The binder, an antibody Fv, covered a patch of helix and loop on a transcriptional regulator from Listeria, a surface where lysines lay among tyrosines and other hydrophobic side chains.

Target sequence: MEFLSNKDICLILRKKQTTAYKIIKSLNEEMVDKGYRIVPGYVNKMYFAKRYNLTIESIDNVLKEVTLNDLQPI

Starting Fv: VH: QVQLQESGPGLVKPSQTLSLTCSFSGFSLSTKGMDVGWIRQPSGKGLEWLAHIDWKDEKDYNPSLKSRLTISKDTSKNQVSLKITSVTAADTAVYFCARGDDKNDAIDDWGQGTLVTVSS VL: DIQMTQSTSSLSASVGDRVTITCRASQDIGIFLSWYQQKPGKAVKLLIYYASRLQSGVPSRFSGSGSGTDYTLTISSLQQEDFATYFCLQSFLLPLTFGQGTKLEIK

Backbone model:
Amino acid sequence: MEFLSNKDICLILRKKQTTAYKIIKSLNEEMVDKGYRIVPGYVNKMYFAKRYNLTIESIDNVLKEVTLNDLQPI
Amino acid sequence: QVQLQESGPGLVKPSQTLSLTCSFSGFSLSTKGMDVGWIRQPSGKGLEWLAHIDWKDEKDYNPSLKSRLTISKDTSKNQVSLKITSVTAADTAVYFCARGDDKNDAIDDWGQGTLVTVSS
Amino acid sequence: DIQMTQSTSSLSASVGDRVTITCRASQDIGIFLSWYQQKPGKAVKLLIYYASRLQSGVPSRFSGSGSGTDYTLTISSLQQEDFATYFCLQSFLLPLTFGQGTKLEIK
Repeated sequence: MEFLSNKDICLILRKKQTTAYKIIKSLNEEMVDKGYRIVPGYVNKMYFAKRYNLTIESIDNVLKEVTLNDLQPI
Repeated sequence: QVQLQESGPGLVKPSQTLSLTCSFSGFSLSTKGMDVGWIRQPSGKGLEWLAHIDWKDEKDYNPSLKSRLTISKDTSKNQVSLKITSVTAADTAVYFCARGDDKNDAIDDWGQGTLVTVSS
Repeated sequence: DIQMTQSTSSLSASVGDRVTITCRASQDIGIFLSWYQQKPGKAVKLLIYYASRLQSGVPSRFSGSGSGTDYTLTISSLQQEDFATYFCLQSFLLPLTFGQGTKLEIK
């Protein structure tokens, strides 16, 4: 359903892009092992939340705050 | 075939430490994706998940009891242990050990349970 | 914590009946729901995982459906051996939490 990009993972976990890429790859390998299709370079939001024991609300709040800051004028 | 069996003291006095052991066969806790956990059921009440330990020795505890719980494993003996400190009558329950697998994110195999009564 | 609610604590039915047991989550748990059967003196048995997938060795008269917050377990034609208590479990977020159970009794 909803997916998280490399940038999203960096923001949520406060990690470098290279670390976020490794995390996405590892989680997608787990999903493939469960018999799910994946989108390379992205991770399923629900699965990421489960694996990191984060609420969907907390993830959305982090991403929403960044978006609102980007849209606000000086 | 996968089998799990709980062993425990039967009767424990208040304020003491409850020690439980799960002995299992038919799988290894060194196998990727495996975990063993503990669930309890007070008489006439629902199931409560307590803790689990996985193949990487990563541990998770129910936050409501976290300060009183310690889970550990001995992979060579196919055993998992749980300790609950400072027990009260509220800890009287049937205690189950059970195997989980990250391939189905469920609790595949359960022991039959062992009754622990906390009484003076 | 995610609360799991089984609104019916007890249900009476006859052999051959179609039976539906429901479970509701306090938030979206996606596919991370499983169903269990508990009988006195026996080990708890996994029936359904990932909301709708039948566990190996479980009769095909058992099925699961639902997503989001509302889930059902269906027994299409009740057999004598199916009289038991049925629990749901969410495995989306820790702590793992169970529904309180629905006892299925012979009418």

Binder residues are marked HC or LC for the heavy or light chain and numbered sequentially along each, and unmarked residues are the target's. At the start, CDR-H3 met K34 and K50, CDR-L1 met Y36, M46 and K50, CDR-L2 reached K34 and Y36, and CDR-L3 ran from M46 to I56. All structures and binding effects here were computed and would need confirming by experiment.

Each mutant was built on the baseline, the best design up to that point, and compared with it.

## Mutant 1: LC F32Y/S91Q

Due to LC F32Y/S91Q, the predicted interaction was severely undermined. LC F32 had packed against K50, while LC S91 made a backbone hydrogen bond to the same lysine. The mutant could not be placed reliably. Both side chains grew and may have crowded K50, but their effects could not be separated.

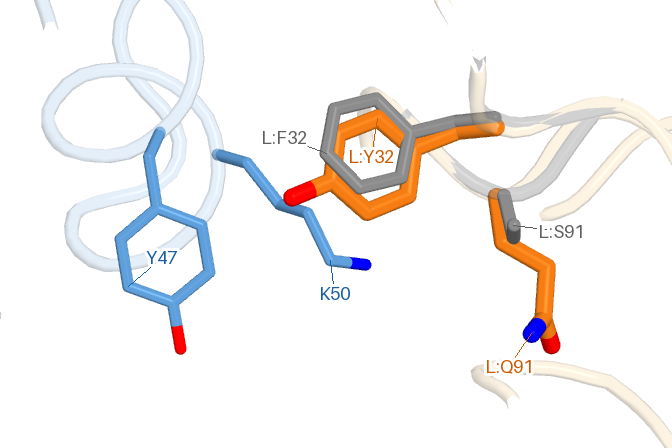
LC F32Y/S91Q is overlaid on the earlier pose near Y47 and K50, with old side chains gray, new ones orange and target residues blue. Each close-up shows one of several predicted models, with close polar atoms joined by dashes; the description keeps to bonds found in a majority of the models.

## Mutant 2: LC Y50R

With LC Y50R, the Fv was predicted to bind more tightly than the baseline. The CDR-L2 tyrosine had hydrogen-bonded to K34. Arginine bonded to the K34 backbone and to Y36, and packed against both. HC D105 gained a hydrogen bond to Y36 but stopped packing on K50, and LC R53 stopped packing on Y36.

Arginine's reach and multiple hydrogen-bond donors probably let it tie the two target residues together. This mutant became the baseline.

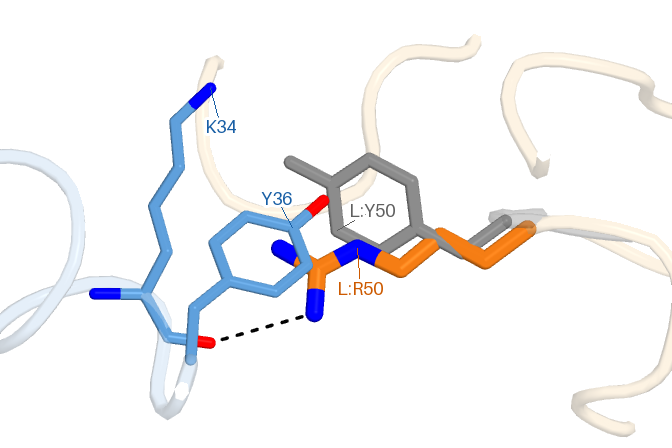
LC Y50R is shown with K34 and Y36.

## Mutant 3: LC F92Y/L94N

In terms of predicted binding, LC F92Y/L94N was a large step backward. LC F92 had nestled among M46, A49, K50 and I56. Tyrosine added a hydrogen bond to the M46 backbone but no longer packed against A49 or I56. LC L94 had packed on N53 and made a backbone hydrogen bond to it, whereas asparagine only grazed it.

The HC D105 salt bridge to K50 also disappeared, as did LC L93 packing on N53 and L54. One new hydrogen bond evidently could not offset the wider loosening.

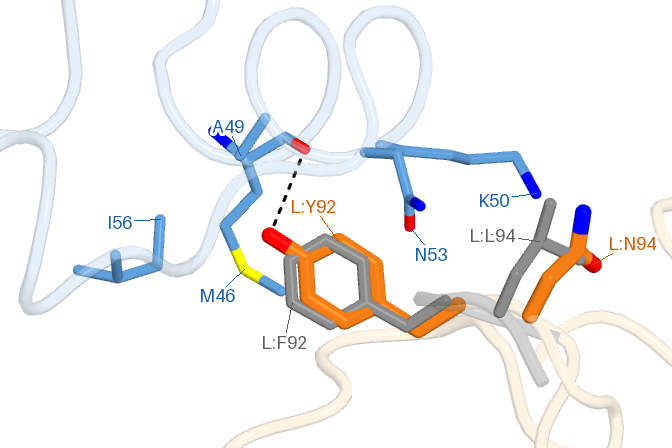
LC F92Y/L94N is shown with M46, A49, K50, N53 and I56.

## Mutant 4: HC D105K

In the HC D105K mutant, modelled recognition of the target was far poorer. The CDR-H3 aspartate had formed salt bridges with K34 and K50 and a hydrogen bond with Y36. No dependable complex emerged with lysine, which presumably replaced attraction to both target lysines with repulsion.

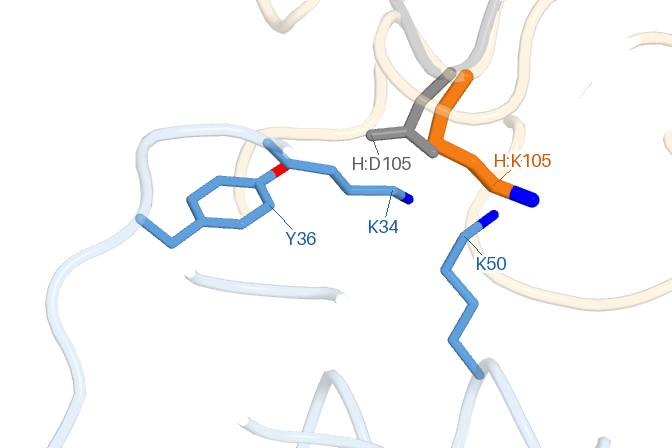
HC D105K is overlaid on the earlier pose near K34, Y36 and K50.

## Mutant 5: LC D28G

Introduced into the baseline, LC D28G produced a large loss in predicted binding. The CDR-L1 aspartate had rested against M46, and without it the pose was uncertain. That modest contact hardly explained so large an effect, though glycine may also have made the loop too flexible.

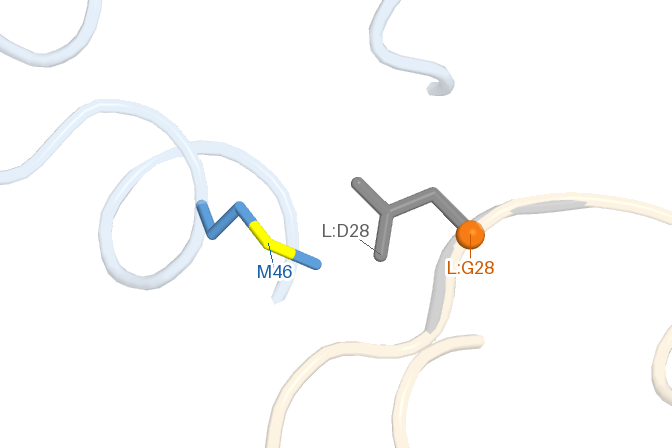
LC D28G is overlaid on the earlier pose near M46.

## Mutant 6: LC D28V/F92V

LC D28V/F92V greatly weakened the computed interaction. The substitutions altered both the LC D28 contact with M46 and the LC F92 contacts with M46, A49, K50 and I56, and no trustworthy arrangement was found. Valine was probably too short to stand in for the ring, although either change could have been responsible.

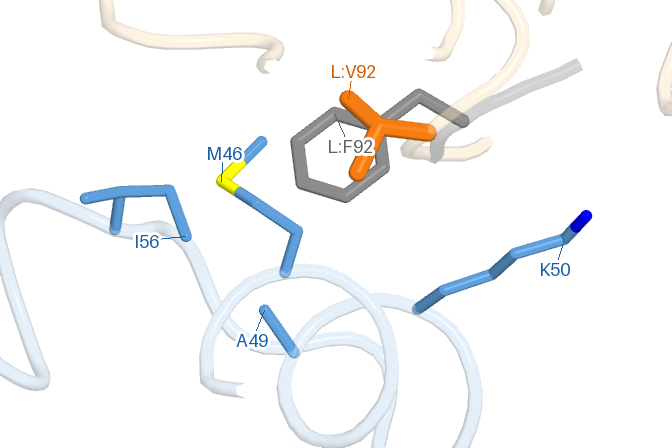
LC F92V is shown with M46, A49, K50 and I56.

## Mutant 7: LC R50F

With LC R50F, the Fv was a looser predicted binder than the baseline. Phenylalanine still packed against Y36, but lost arginine's hydrogen bonds to Y36 and the K34 backbone, along with its packing on K34. HC D105 also lost its bond to Y36. This suggested that the position needed polar bonding as well as bulk.

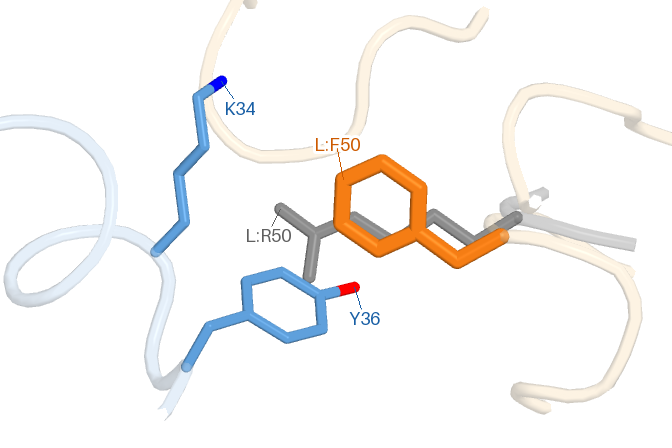
LC R50F is shown with K34 and Y36.

## Mutant 8: LC F92E

For expected binding, LC F92E was a major setback. The ring had lain against M46, A49, K50 and I56, and the glutamate mutant had no well-defined position on the target. Despite the nearby lysine, a carboxylate was probably costly to bury in this largely nonpolar patch.

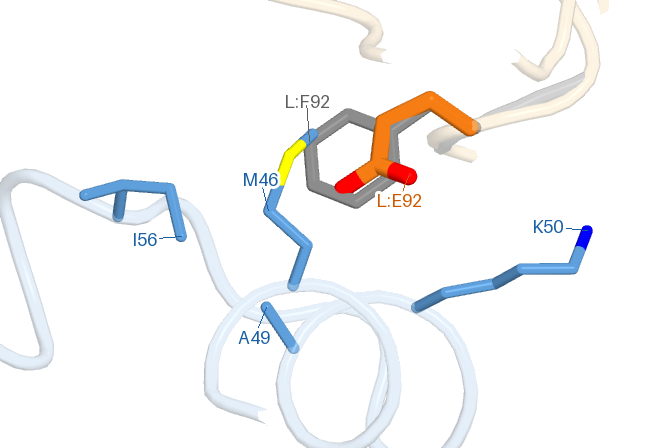
LC F92E is overlaid on the earlier pose near M46, A49, K50 and I56.

## Mutant 9: LC D28Y

In the LC D28Y mutant, predicted recognition was much worse. Aromatic rings often pack well against methionine, yet replacing the aspartate beside M46 left the binding mode unresolved. Since glycine had also fared badly, aspartate may have had a role in shaping CDR-L1 that its contacts did not reveal.

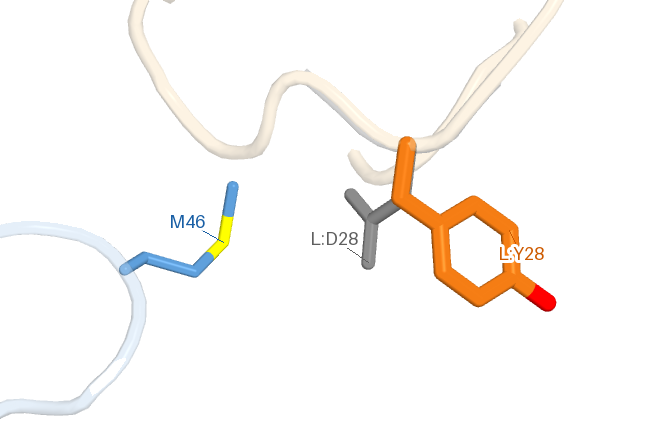
LC D28Y is overlaid on the earlier pose near M46.

## Mutant 10: HC K103D/LC L94D

Added to the baseline, HC K103D/LC L94D caused a steep fall in computed binding. HC K103 had only brushed D33 and K34, while LC L94 had packed and hydrogen-bonded with N53. The mutant gave no credible complex. Extra negative charge did not automatically suit this lysine-bearing surface, though neither substitution was tested alone.

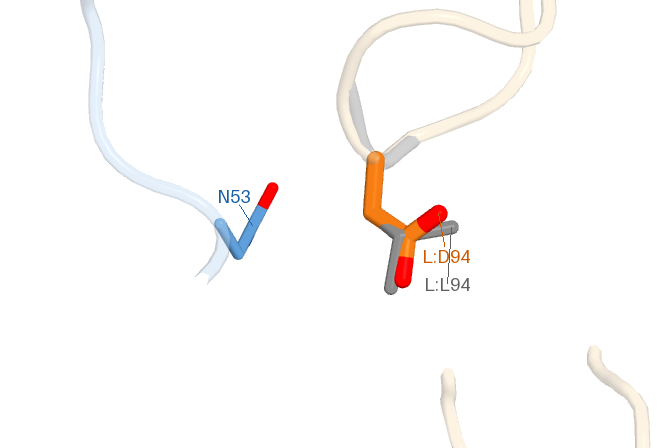
LC L94D is shown with N53.

## Mutant 11: LC L94S

Due to LC L94S, the modelled interaction was badly weakened, and the Fv's placement became doubtful. Serine could in principle have kept the backbone hydrogen bond to N53, but offered little of leucine's packing surface. The leucine side chain therefore seemed to matter, in keeping with the paired mutants that put asparagine or aspartate here.

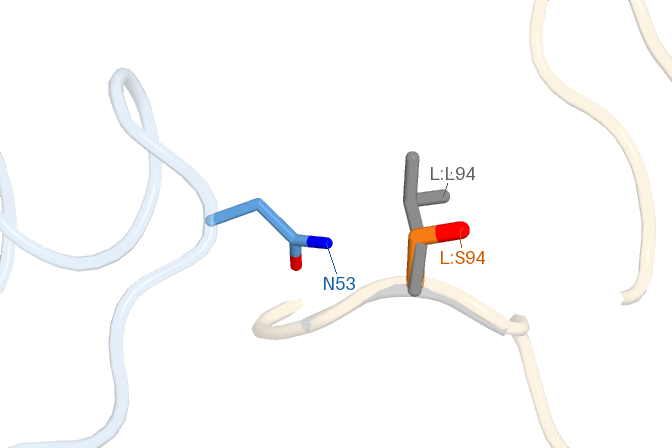
LC L94S is overlaid on the earlier pose near N53.

## Mutant 12: LC G30F

LC G30F gave a far looser predicted binder than the baseline. The glycine had made only glancing contact with M46, and the phenylalanine mutant could not be positioned with any certainty. The ring may have lacked room, or CDR-L1 may have needed a backbone shape that favors glycine.

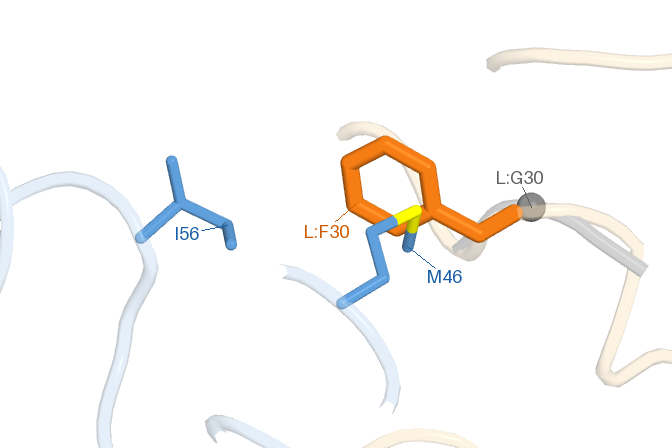
LC G30F is overlaid on the earlier pose near M46 and I56.

## Mutant 13: LC I31D/F32W

In terms of predicted binding, LC I31D/F32W was an improvement over the baseline. LC I31 had simply packed against Y36, and aspartate kept that contact while adding a hydrogen bond. LC F32 had packed on K50, and the broader tryptophan ring also reached M46 and Y47. HC D105 gave up its bond to Y36.

A carboxylate suits a tyrosine hydroxyl, and an indole suits a wide hydrophobic surface, so either substitution could have helped. Both were carried into the new baseline.

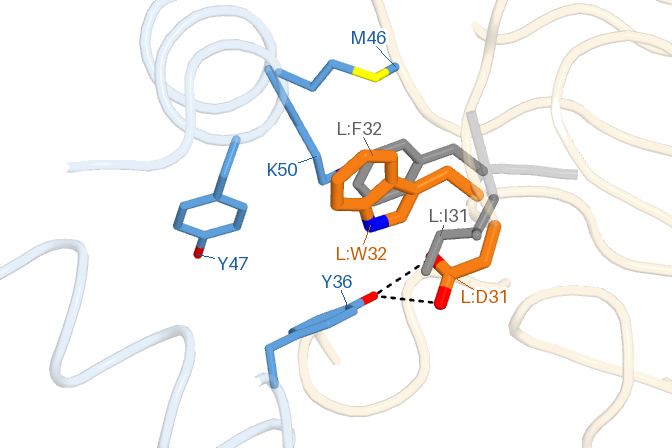
LC I31D/F32W is shown with Y36, M46, Y47 and K50.

## Mutant 14: HC D102S

In the HC D102S mutant, computed recognition of the target was better. Serine made the same backbone hydrogen bond to K34 as aspartate, so the contacts did not explain the gain. Shedding a charge that formed no salt bridge with the target may have eased burial. The substitution joined the baseline.

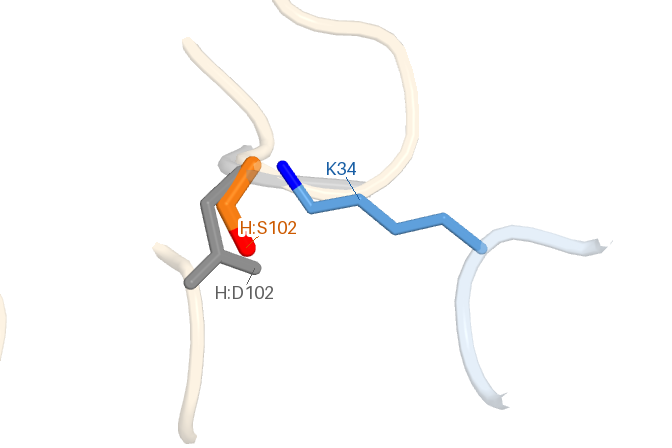
HC D102S is shown with K34.

## Mutant 15: LC L93F

Introduced into the baseline, LC L93F sharply reduced predicted binding. Leucine had lain against N53 and T55 in a target loop, and no convincing pose was obtained with phenylalanine. The larger, flat ring probably fitted this spot less well than a branched aliphatic chain.

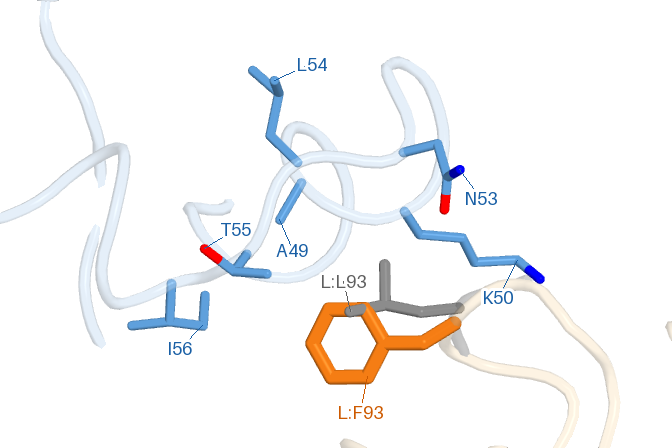
LC L93F is overlaid on the earlier pose near N53, L54 and T55.

## Mutant 16: LC W32D

LC W32D severely undermined the expected interaction. Tryptophan had covered M46, Y47 and K50, and with aspartate the geometry of the complex was unclear. Any attraction to K50 apparently could not replace that broad packing.

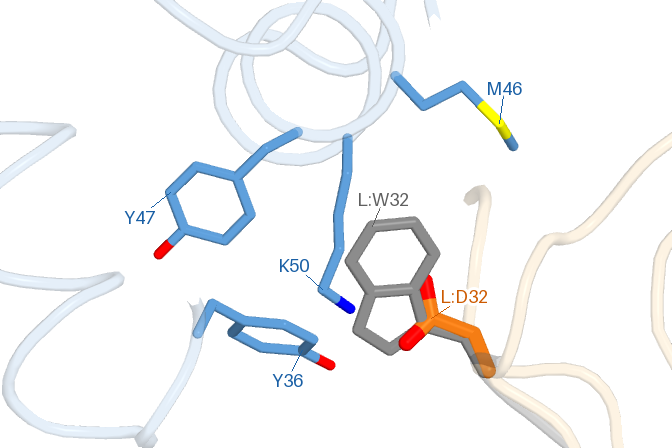
LC W32D is overlaid on the earlier pose near Y36, M46, Y47 and K50.

## Mutant 17: LC S91Q/F92E

With LC S91Q/F92E, the Fv was predicted to bind far more loosely. The backbone hydrogen bond from LC S91 to K50 and the hydrophobic contacts of LC F92 could not be assessed in the poorly defined complex. LC F92E alone had been very damaging on an earlier baseline, so the role of glutamine remained unknown.

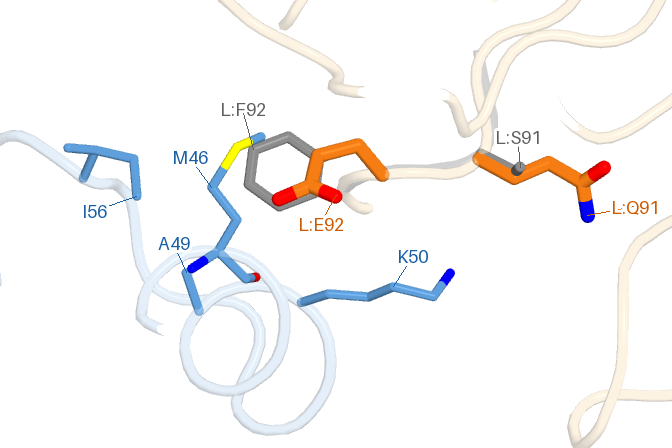
LC S91Q/F92E is overlaid on the earlier pose near M46, A49, K50 and I56.

## Mutant 18: LC L93Y

For modelled binding, LC L93Y was a long step back. Replacing the leucine against N53 and T55 again left no reliable pose. Tyrosine offered a hydroxyl to these polar neighbors yet shared phenylalanine's result, which pointed to the ring as the likely problem.

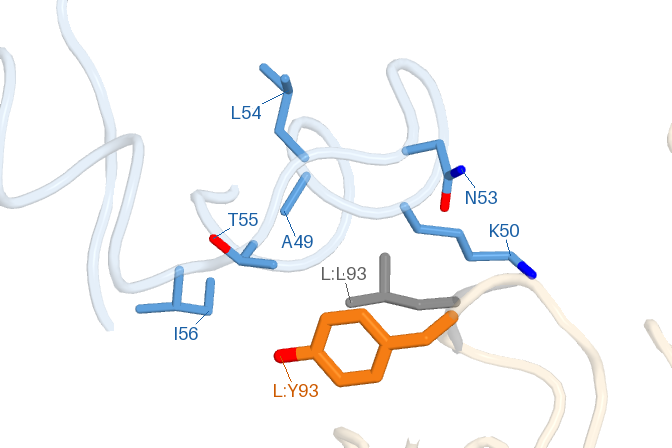
LC L93Y is overlaid on the earlier pose near N53, L54 and T55.

## What the predictions favored

The best design was mutant 14, which carried HC D102S and LC I31D/F32W/Y50R. Its interface was modelled with confidence, and its predicted binding was far better than that of the starting Fv.

Final Fv: VH: QVQLQESGPGLVKPSQTLSLTCSFSGFSLSTKGMDVGWIRQPSGKGLEWLAHIDWKDEKDYNPSLKSRLTISKDTSKNQVSLKITSVTAADTAVYFCARGDSKNDAIDDWGQGTLVTVSS VL: DIQMTQSTSSLSASVGDRVTITCRASQDIGDWLSWYQQKPGKAVKLLIYRASRLQSGVPSRFSGSGSGTDYTLTISSLQQEDFATYFCLQSFLLPLTFGQGTKLEIK

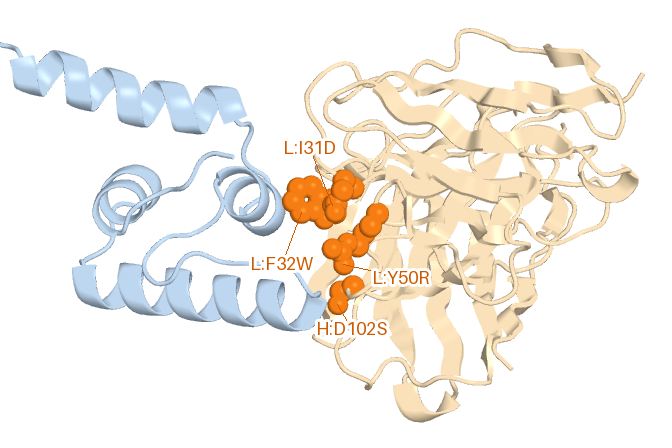
The whole final complex is shown with the target pale blue, the binder pale orange and the side chains that differ from the start as orange spheres.

Around K34 and Y36, the predictions favored well-placed polar groups. These were an acid at HC 105 to bridge K34 and K50, arginine at LC 50 to bond with Y36 and the K34 backbone, and serine over aspartate at HC 102. From M46 to I56 they favored close packing, with phenylalanine at LC 92 and leucines at LC 93 and LC 94. Aspartate at LC 31 and tryptophan at LC 32 were favored as a pair.

The models argued against a positive charge at HC 105, a purely nonpolar ring at LC 50, acids in place of the rings at LC 32 and LC 92, aromatics at LC 93 and a small polar residue at LC 94. LC D28 and LC G30 were best left alone despite their modest contacts. LC S91 was also the safer choice, although it was never changed on its own.